Q: The target is a metallo-beta-lactamase domain-containing protein from an Acidimicrobiaceae bacterium: MTDQHINIGDVSVARIEESYGPSFLADMLMPSWDASVRDDHGPDTIAQFVEPKTDLALMSIHTWVVRTPQSTILVDTCNGNHKERSMEEMAMLNTDWLERLVASGIQPDEVDAVVCTHIHLDHVGWNTNLVNGEWLPTFPNATYYTNKTEYEFWNPSETDQTGLEFNANVFDDSILPVFDRGLVELWDGDG

The starting design is a 63-residue minibinder: MEDLERAGAIHVTAVAVRKDDGKPTLYIYTYTFVFDPETGRFRLVFRSRPLVNPKIQELLNRR

Here is the predicted structure of the unmutated complex.
């Protein structure tokens, strides 16, 4: 499936996909999954969501892009490249996500806001890019919005990270460099 | 052991834009699935209320 956008008046919503592929077994995600689902709905249709030979669900890692004529907003920033991660599948990636963002008509310096829904390895990775051994903000003119409680929990200086090694390095490589440049706004959306 | 359980967690983000009283509003939804080793399946353990950020709304309505 190719990426598409929709318009609501002057607002467009699209996605920029970092990766798409097999993940977990379908019956791990869908309690009613069994082999007859393919026969009931058509094998070609089901193959878009569950890989035929493996029964692995196909999942997308992507950024939501919300644009108006005056503003560009990103919601989540995927895994990013060159990140040290405990999950081998996510470590030291080299994807074309940034090139795809630019090809869609978005220059990094025109992004106004990045919404970080979670401080997790697959949601904040492109907050920074590795340049000459340093993590620099990918979107230098953006404000990065993250939940205050989430920030405090994942900040190693504030909260003990014992037992949370699956998310090691994420705060230091993907949050702290934008925070240290004054680009982060913490918000209290605890509703 | 706990790392493997947490590494199996899935967070899904969805967005919607609706016109509320003629103004576009960005809604952000988050769904969290956690692996249950007793059943060998993921369970939906959290669905956020739609998040609406006032600063994002200012950008969305900027003219």
């Amino acid at each position: 499936m190719t990426d598409q956008h929709i318009n609501i008046g002057d607002v467009s919503v699209a996605r920029i996909e970092e990766s798409y592929g097999p993940s977990f077994l379908a019956d791990m995600l869908m309690p009613s999954w069994d082999a007859s689902v393919r026969d009931d709905h058509g094998p070609d249709t089901i193959a878009q969501f569950v890989e035929p030979k493996t029964d692995l669900a196909l999942m997308s890692i992507h950024t939501w892009v919300v644009r108006t004529p005056q503003s560009t907003i990103l919601v989540d920033t995927c895994n990013g490249n060159h990140k040290e991660r405990s999950m081998e599948e996510m470590a030291m990636l080299n994807t074309d996500w940034l090139e795809r963002l630019v090809a869609s008509g978005i220059q990094p310096d025109e992004v106004d806001a990045v919404v970080c829904t979670h401080i997790h390895l697959d949601h904040v990775g492109w907050n920074t890019n590795l340049v000459n051994g340093e993590w620099l903000p990918t979107f230098p003119n953006a404000t990065y919005y993250t939940n205050k409680t989430e920030y405090e929990f994942w900040n190693p200086s504030e909260t003990d990270q014992t037992g949370l090694e699956f998310n090691a390095n994420v705060f230091d490589d993907s949050i702290l460099p934008v925070f240290d440049r004054g680009l982060v706004e913490l918000w209290d959306g605890d509703g | 052991m706990e790392d493997l359980e947490r590494a199996g967690a899935i967070h899904v983000t969805a967005v919607a834009v609706r016109k509320d009283d003629g103004k576009p509003t960005l809604y952000i939804y988050t769904y969290t699935f956690v692996f249950d080793p007793e059943t060998g399946r993921f369970r939906l353990v959290f669905r956020s209320r739609p998040l609406v950020n006032p600063k994002i709304q200012e950008l969305l309505n900027r003219r």

How does it sit?

A: Every structure and outcome here is computed, and none is measured. The binder's first two strands lay Val15, Val17, Leu26 and Ile28 against hydrophobic target strands, while its Thr13 hydrogen-bonds to target Asp76 and Thr117. Binder Phe42 meets target Phe24, Met28 and Leu29, and the binder's helix covers target Ile73 and Tyr145.

Q: Each trial alters the best binder so far, the reference. What does the swap N53F do?

A: Predicted affinity increases. The binder's loop asparagine touches only target Trp187, whereas phenylalanine also reaches Val115 and Tyr145, probably suiting this largely aromatic patch better than a polar amide. N53F is kept.

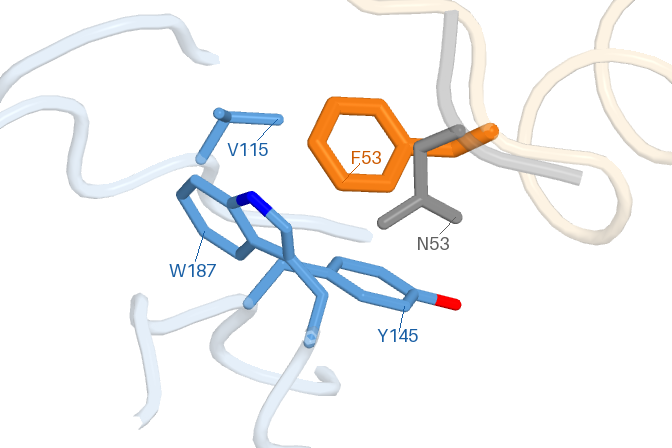
N53F beside target Val115, Tyr145 and Trp187, with the old side chain gray, the new one orange and target residues blue. These views use one predicted model apiece and draw its polar contacts as dashes; some don't hold up in repeat predictions, and the text doesn't count them.

Q: What about V45P with K55R?

A: The calculation favors the pair, and both join the reference. Binder position 45 makes no lasting contact either way. In the helix, Lys55 only grazes target Tyr145, while arginine rests against it and forms a salt bridge with target Glu185. That plausibly explains the gain, though the proline may contribute.

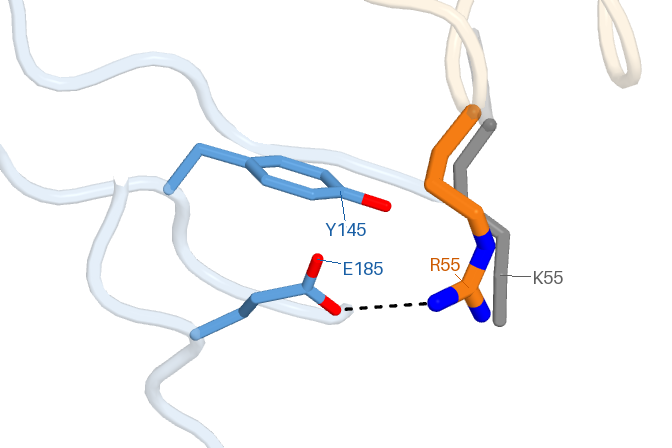
K55R with target Tyr145 and Glu185.

Q: And A9F, V17I and L59M together?

A: This variant is predicted to bind more weakly. Binder positions 9 and 17 keep their partners. Met59 adds target Ala113 but loses the backbone hydrogen bond to Ser71, a possible cost that cannot be separated from the other swaps.

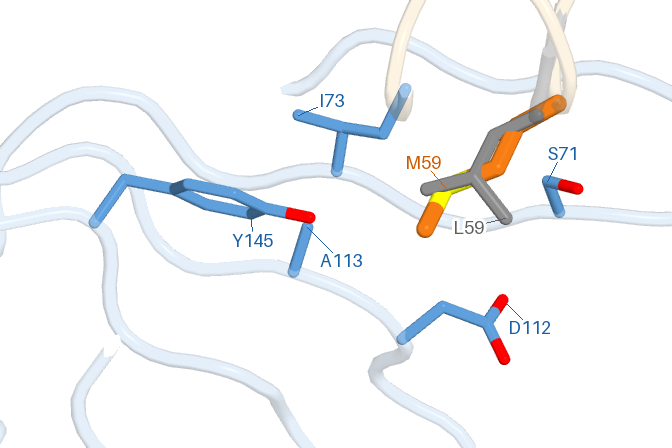
L59M among target Ser71, Ile73, Asp112 and Ala113.

Q: How do A7L and A14V fare?

A: Predicted affinity is about level, so the reference stays. Leu7 only brushes target Phe166, and Val14 target Trp64, so the added bulk finds little more to hold than the alanines do.

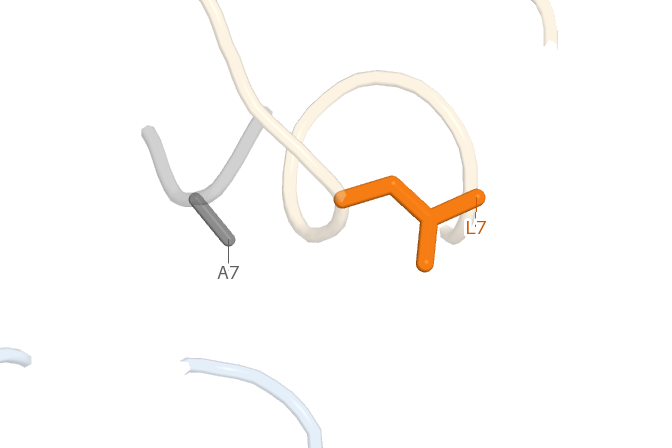
A7L, with the old binder laid onto the new pose.

Q: What happens with L26R?

A: There is a large predicted loss. Binder Leu26 sits against target Val66, and with arginine the binder cannot be placed reliably. Burying a charge among hydrophobic strands is the likely problem.

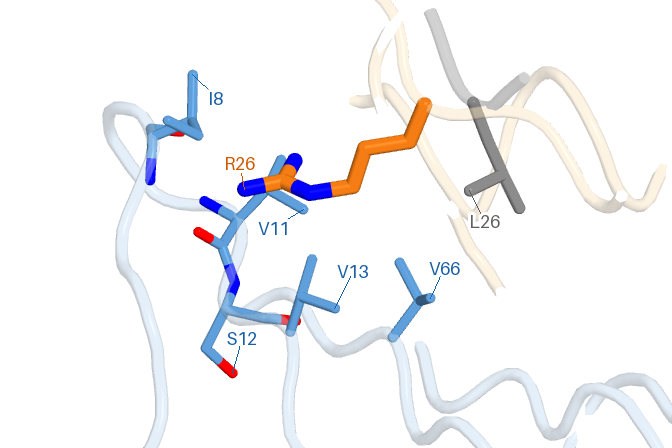
L26R laid onto the earlier design's pose, near target Ile8, Val11, Val13 and Val66.

Q: And A16R?

A: The predicted effect is neutral, and the swap is not kept. Neither side chain at this strand position engages the target consistently, which may be why the charge is tolerated.

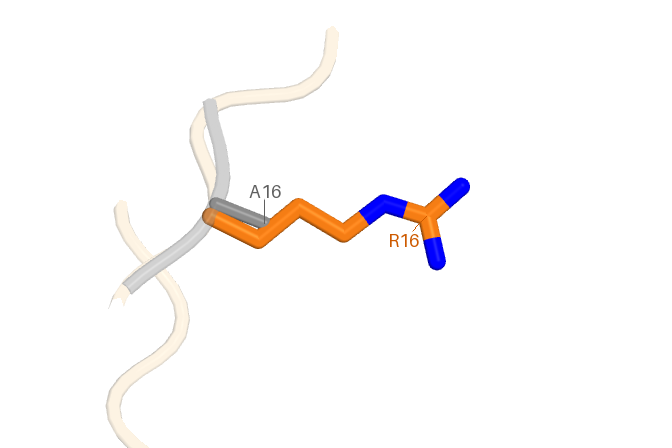
A16R, with no target residue close enough to draw.

Q: What do D3E and I10D do?

A: Predicted affinity decreases. Binder position 3 lets go of target Phe153. Ile10 gives up its contact with target Phe24, and the aspartate lies near target Asp122. Lost packing and charge repulsion could both contribute.

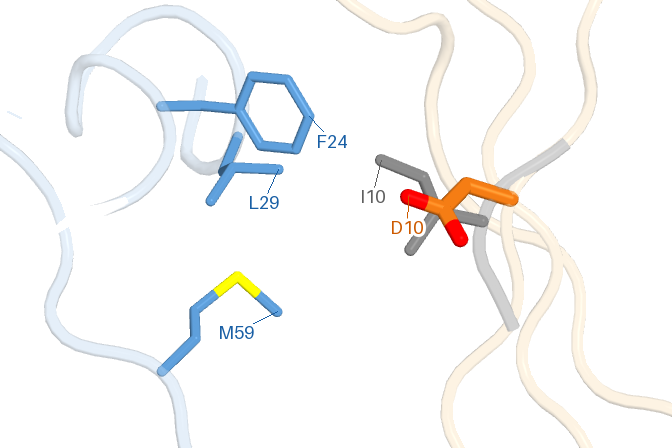
I10D with target Phe24, Leu29 and Met59.

Q: What about T13L with P24L?

A: The calculation strongly disfavors them. Binder position 24 still touches target Val11. Leu13 lies against target Trp64, Val75 and Asp76, but threonine's hydrogen bonds to Asp76 and Thr117 disappear, as does the backbone bond to Trp64. Stranding those polar partners is probably costly, although neither swap is tested alone.

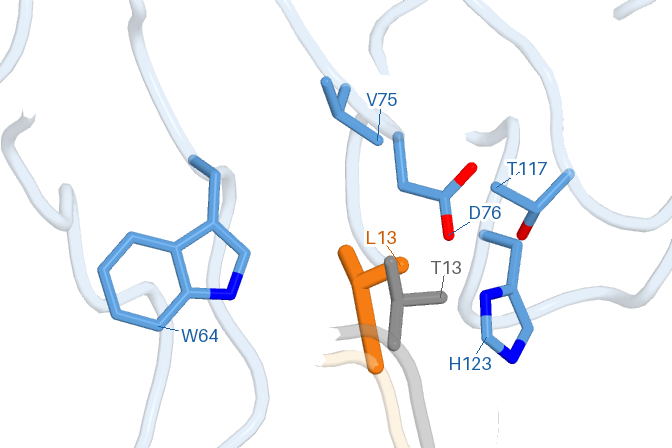
T13L among target Trp64, Val75, Asp76 and Thr117.

Q: And F42Q, L51F and R62S?

A: The design is predicted to bind far more weakly. Binder Phe42 nestles against target Phe24, Met28 and Leu29 and pairs backbones with Met28; glutamine meets only target Pro31. Ser62 loses arginine's hydrogen bond to target Gln70 and salt bridge to Asp112, while binder position 51 stays on target Trp187. Two separate anchors loosen, so the blame may be shared.

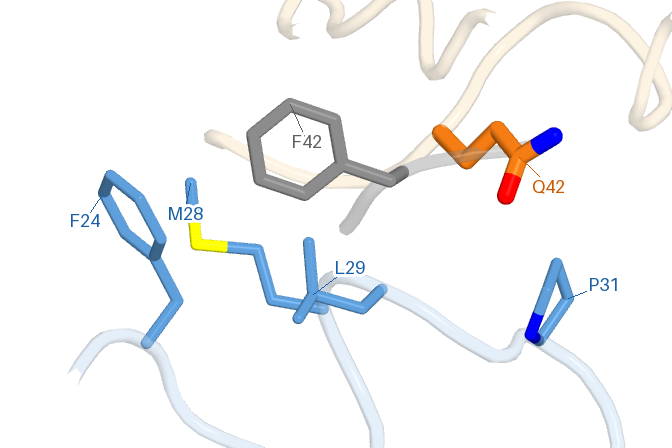
F42Q with target Phe24, Met28, Leu29 and Pro31.

Q: How about A7I, R41F and R55M?

A: The predicted effect is negative. Ile7 settles against target Phe153 and Leu164, and Phe41 adds target Asp27, but Met55 cannot keep the salt bridge to target Glu185. The extra packing may not repay that loss.

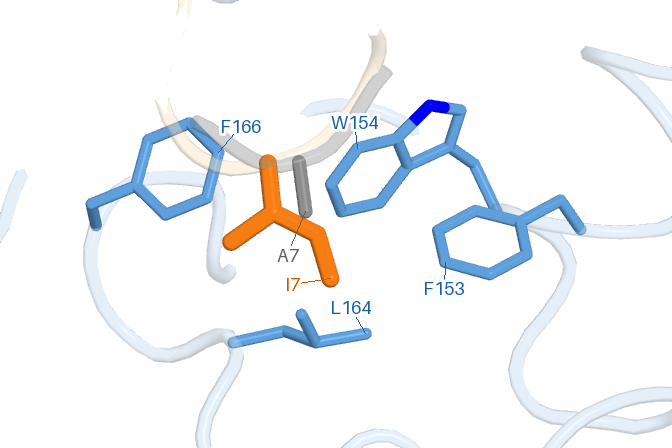
A7I near target Phe153, Trp154, Leu164 and Phe166.

Q: What does L59F do alone?

A: It brings a predicted loss. The ring keeps leucine's contacts and adds packing against target Ser71 and Ala113, yet nearby binder Arg62 loses its hydrogen bond to target Gln70. The bulk may disturb how the helix end sits.

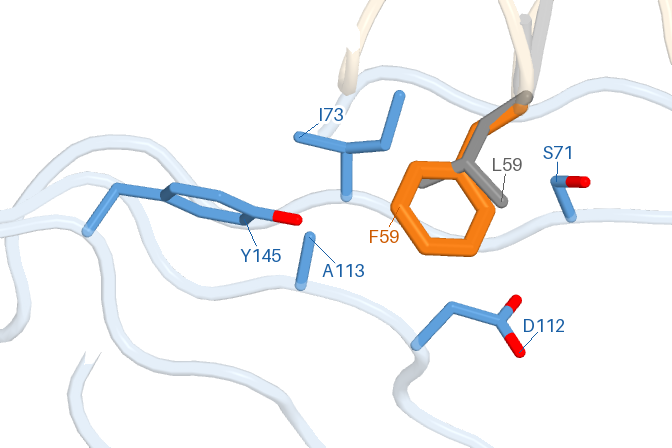
L59F among target Ser71, Ile73, Asp112 and Ala113.

Q: And F35Y?

A: The calculation has no clear preference, so Phe35 stays in the binder. Either ring leans on target Met28, and the hydroxyl finds no target partner.

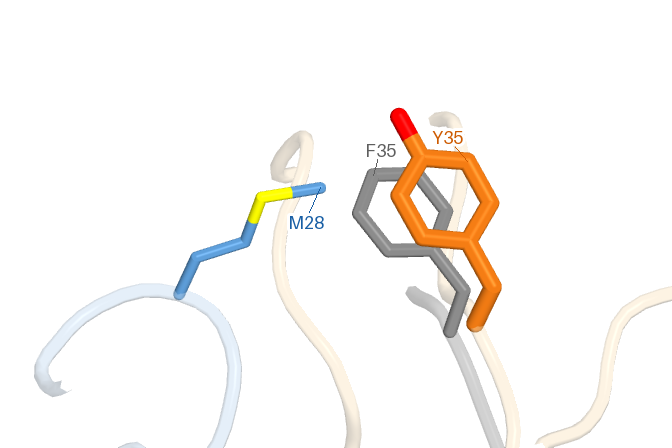
F35Y beside target Met28.

Q: What about F42W?

A: Predicted affinity falls. Tryptophan hydrogen-bonds to the backbone of target Met28 and still meets Leu29, but loses Phe24. Binder Phe35 and Arg41 also slip off target Met28, suggesting that the larger ring fits this corner less well.

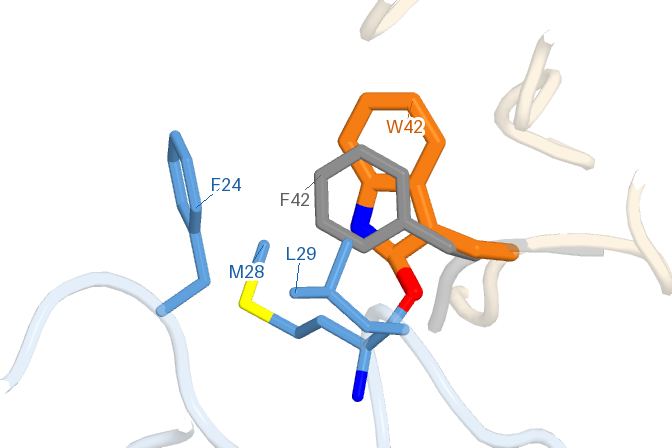
F42W with target Phe24, Met28 and Leu29.

Q: How do D3F, F33Y and L51I fare?

A: They are disfavored by the calculation. Binder position 3 leaves target Phe153 for Met87, Leu121 and Phe166, Tyr33 largely withdraws from target Leu29, and Ile51 adds target Gly191 while keeping Trp187. Contacts are reshuffled around the binder's N-terminus, with no single cause evident.

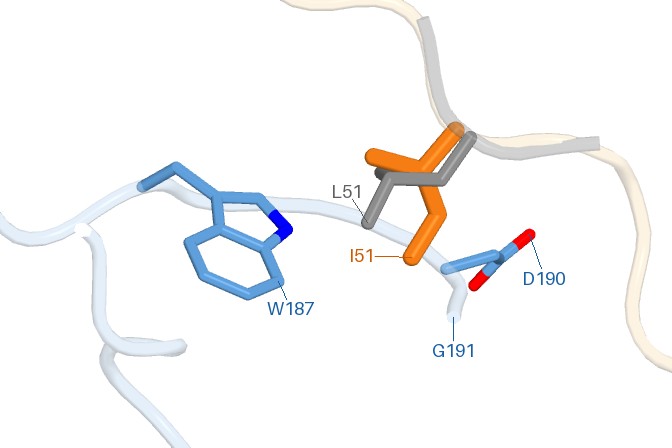
L51I near target Trp187, Asp190 and Gly191.

Q: And L51I with H11F?

A: Predicted affinity is essentially unchanged, and neither is kept. Phe11 loses histidine's hydrogen bond to target His118 but still lies against His118 and His120, so a ring may suffice there. Binder position 51 trades target Trp187 for Gly191.

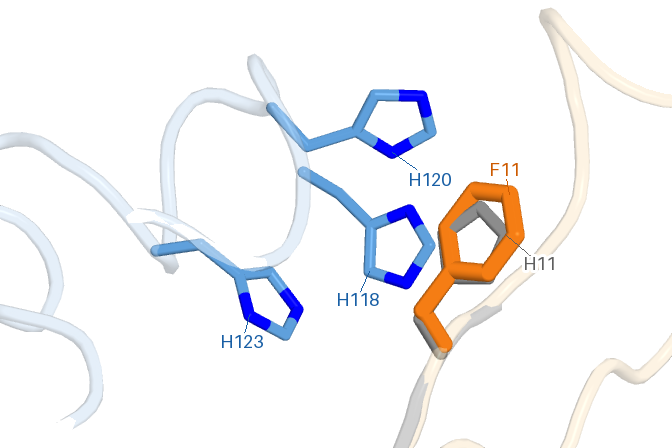
H11F with target His118, His120 and His123.

Q: What do R6W and R41W do?

A: The predicted effect is strongly negative, and the binder shifts position. Trp6 meets target Phe166 in place of arginine's bonds to Glu150 and His120, while Trp41 only skims target Met28. Binder Arg6 loses those bonds in neutral trials too, so the two bulky rings and the shift may matter more.

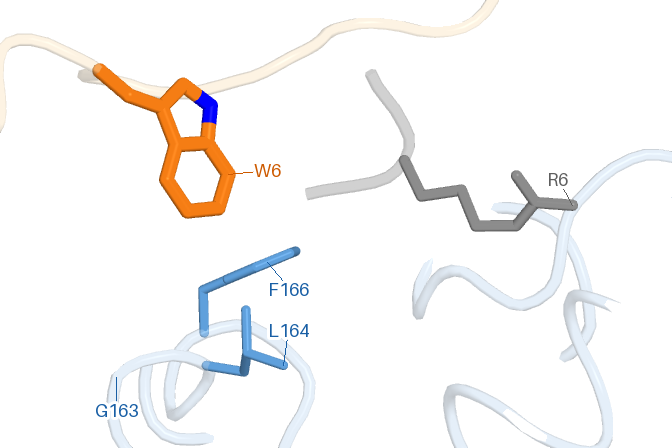
R6W near target Gly163, Leu164 and Phe166, with the old binder laid onto the new pose.

Q: What about I10F, A14V and N61R?

A: This design is predicted to bind more tightly and becomes the reference. Where binder Ile10 touches only target Phe24, phenylalanine also reaches Leu29 and Met59. Val14 still just grazes target Trp64, and binder position 61 has no stable partner. Fuller hydrophobic packing by Phe10 is the likeliest reason, though it is not isolated.

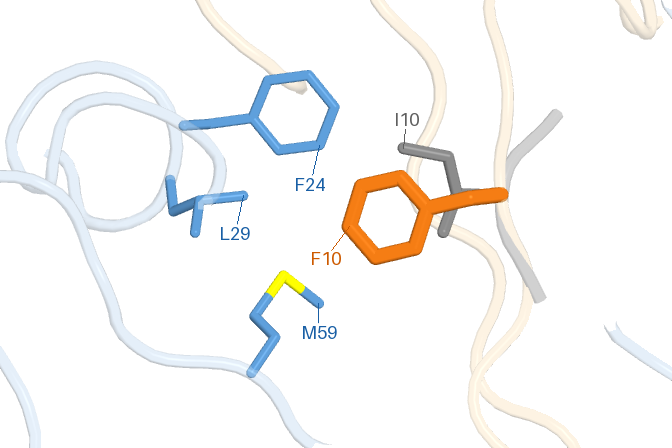
I10F with target Phe24, Leu29 and Met59.

Q: And F35M, P50V and L59F?

A: Together they give a predicted loss. Binder positions 35 and 50 remain at the fringe of the interface. Phe59 again adds target Ala113, while binder Arg62 loses its bond to target Ser71 and binder Phe53 leaves target Tyr145. This agrees with the trial of L59F alone.

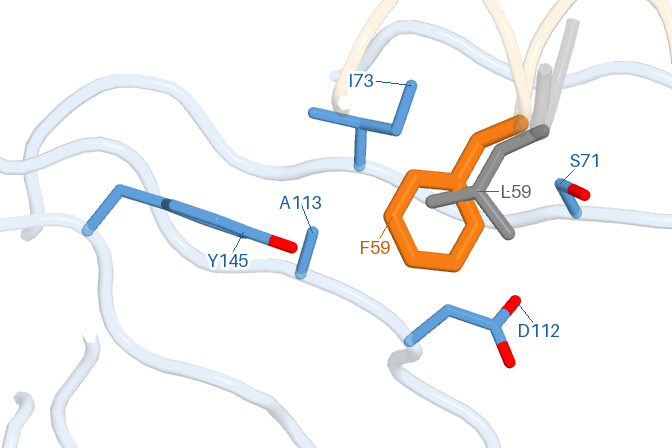
L59F with target Ser71, Ile73, Ala113 and Tyr145.

Q: Which design is best overall?

A: The one carrying I10F, A14V, V45P, N53F, K55R and N61R, which has a confidently modelled interface and is predicted to bind far more tightly than the start: MEDLERAGAFHVTVVAVRKDDGKPTLYIYTYTFVFDPETGRFRLPFRSRPLVFPRIQELLRRR

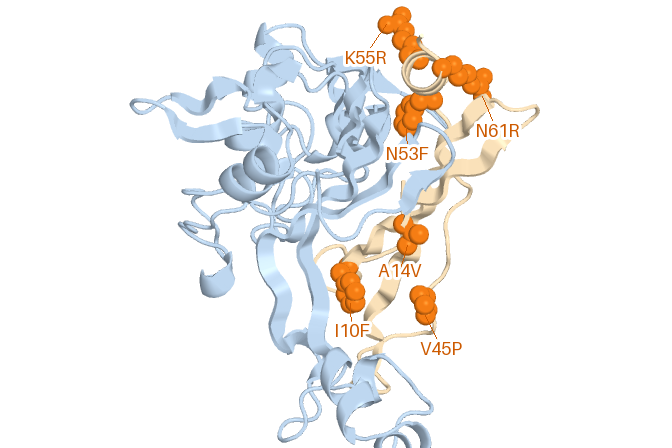
The final complex, with the target pale blue, the binder pale orange and side chains that differ from the start as orange spheres.

Q: What does this target want from a binder?

A: The predictions favor a hydrophobic strand face, with binder Val15, Val17, Leu26 and Ile28, alongside a small hydrogen-bonding Thr13. They favor phenylalanine at binder position 53 against target Tyr145 and Trp187, and at 42 and probably 10 against target Phe24 and Leu29. Leucine suits binder position 59, and arginines at 6, 55 and 62 pair with target Glu150, Glu185 and Asp112.

In the binder, they disfavor arginine at 26, tryptophan at 42 and phenylalanine at 59. Combined swaps also caution against aspartate at 10, leucine at 13, glutamine at 42 and tryptophans at 6 and 41. Extra bulk seems to help where it reaches hydrophobic surface while leaving neighboring hydrogen bonds and salt bridges intact.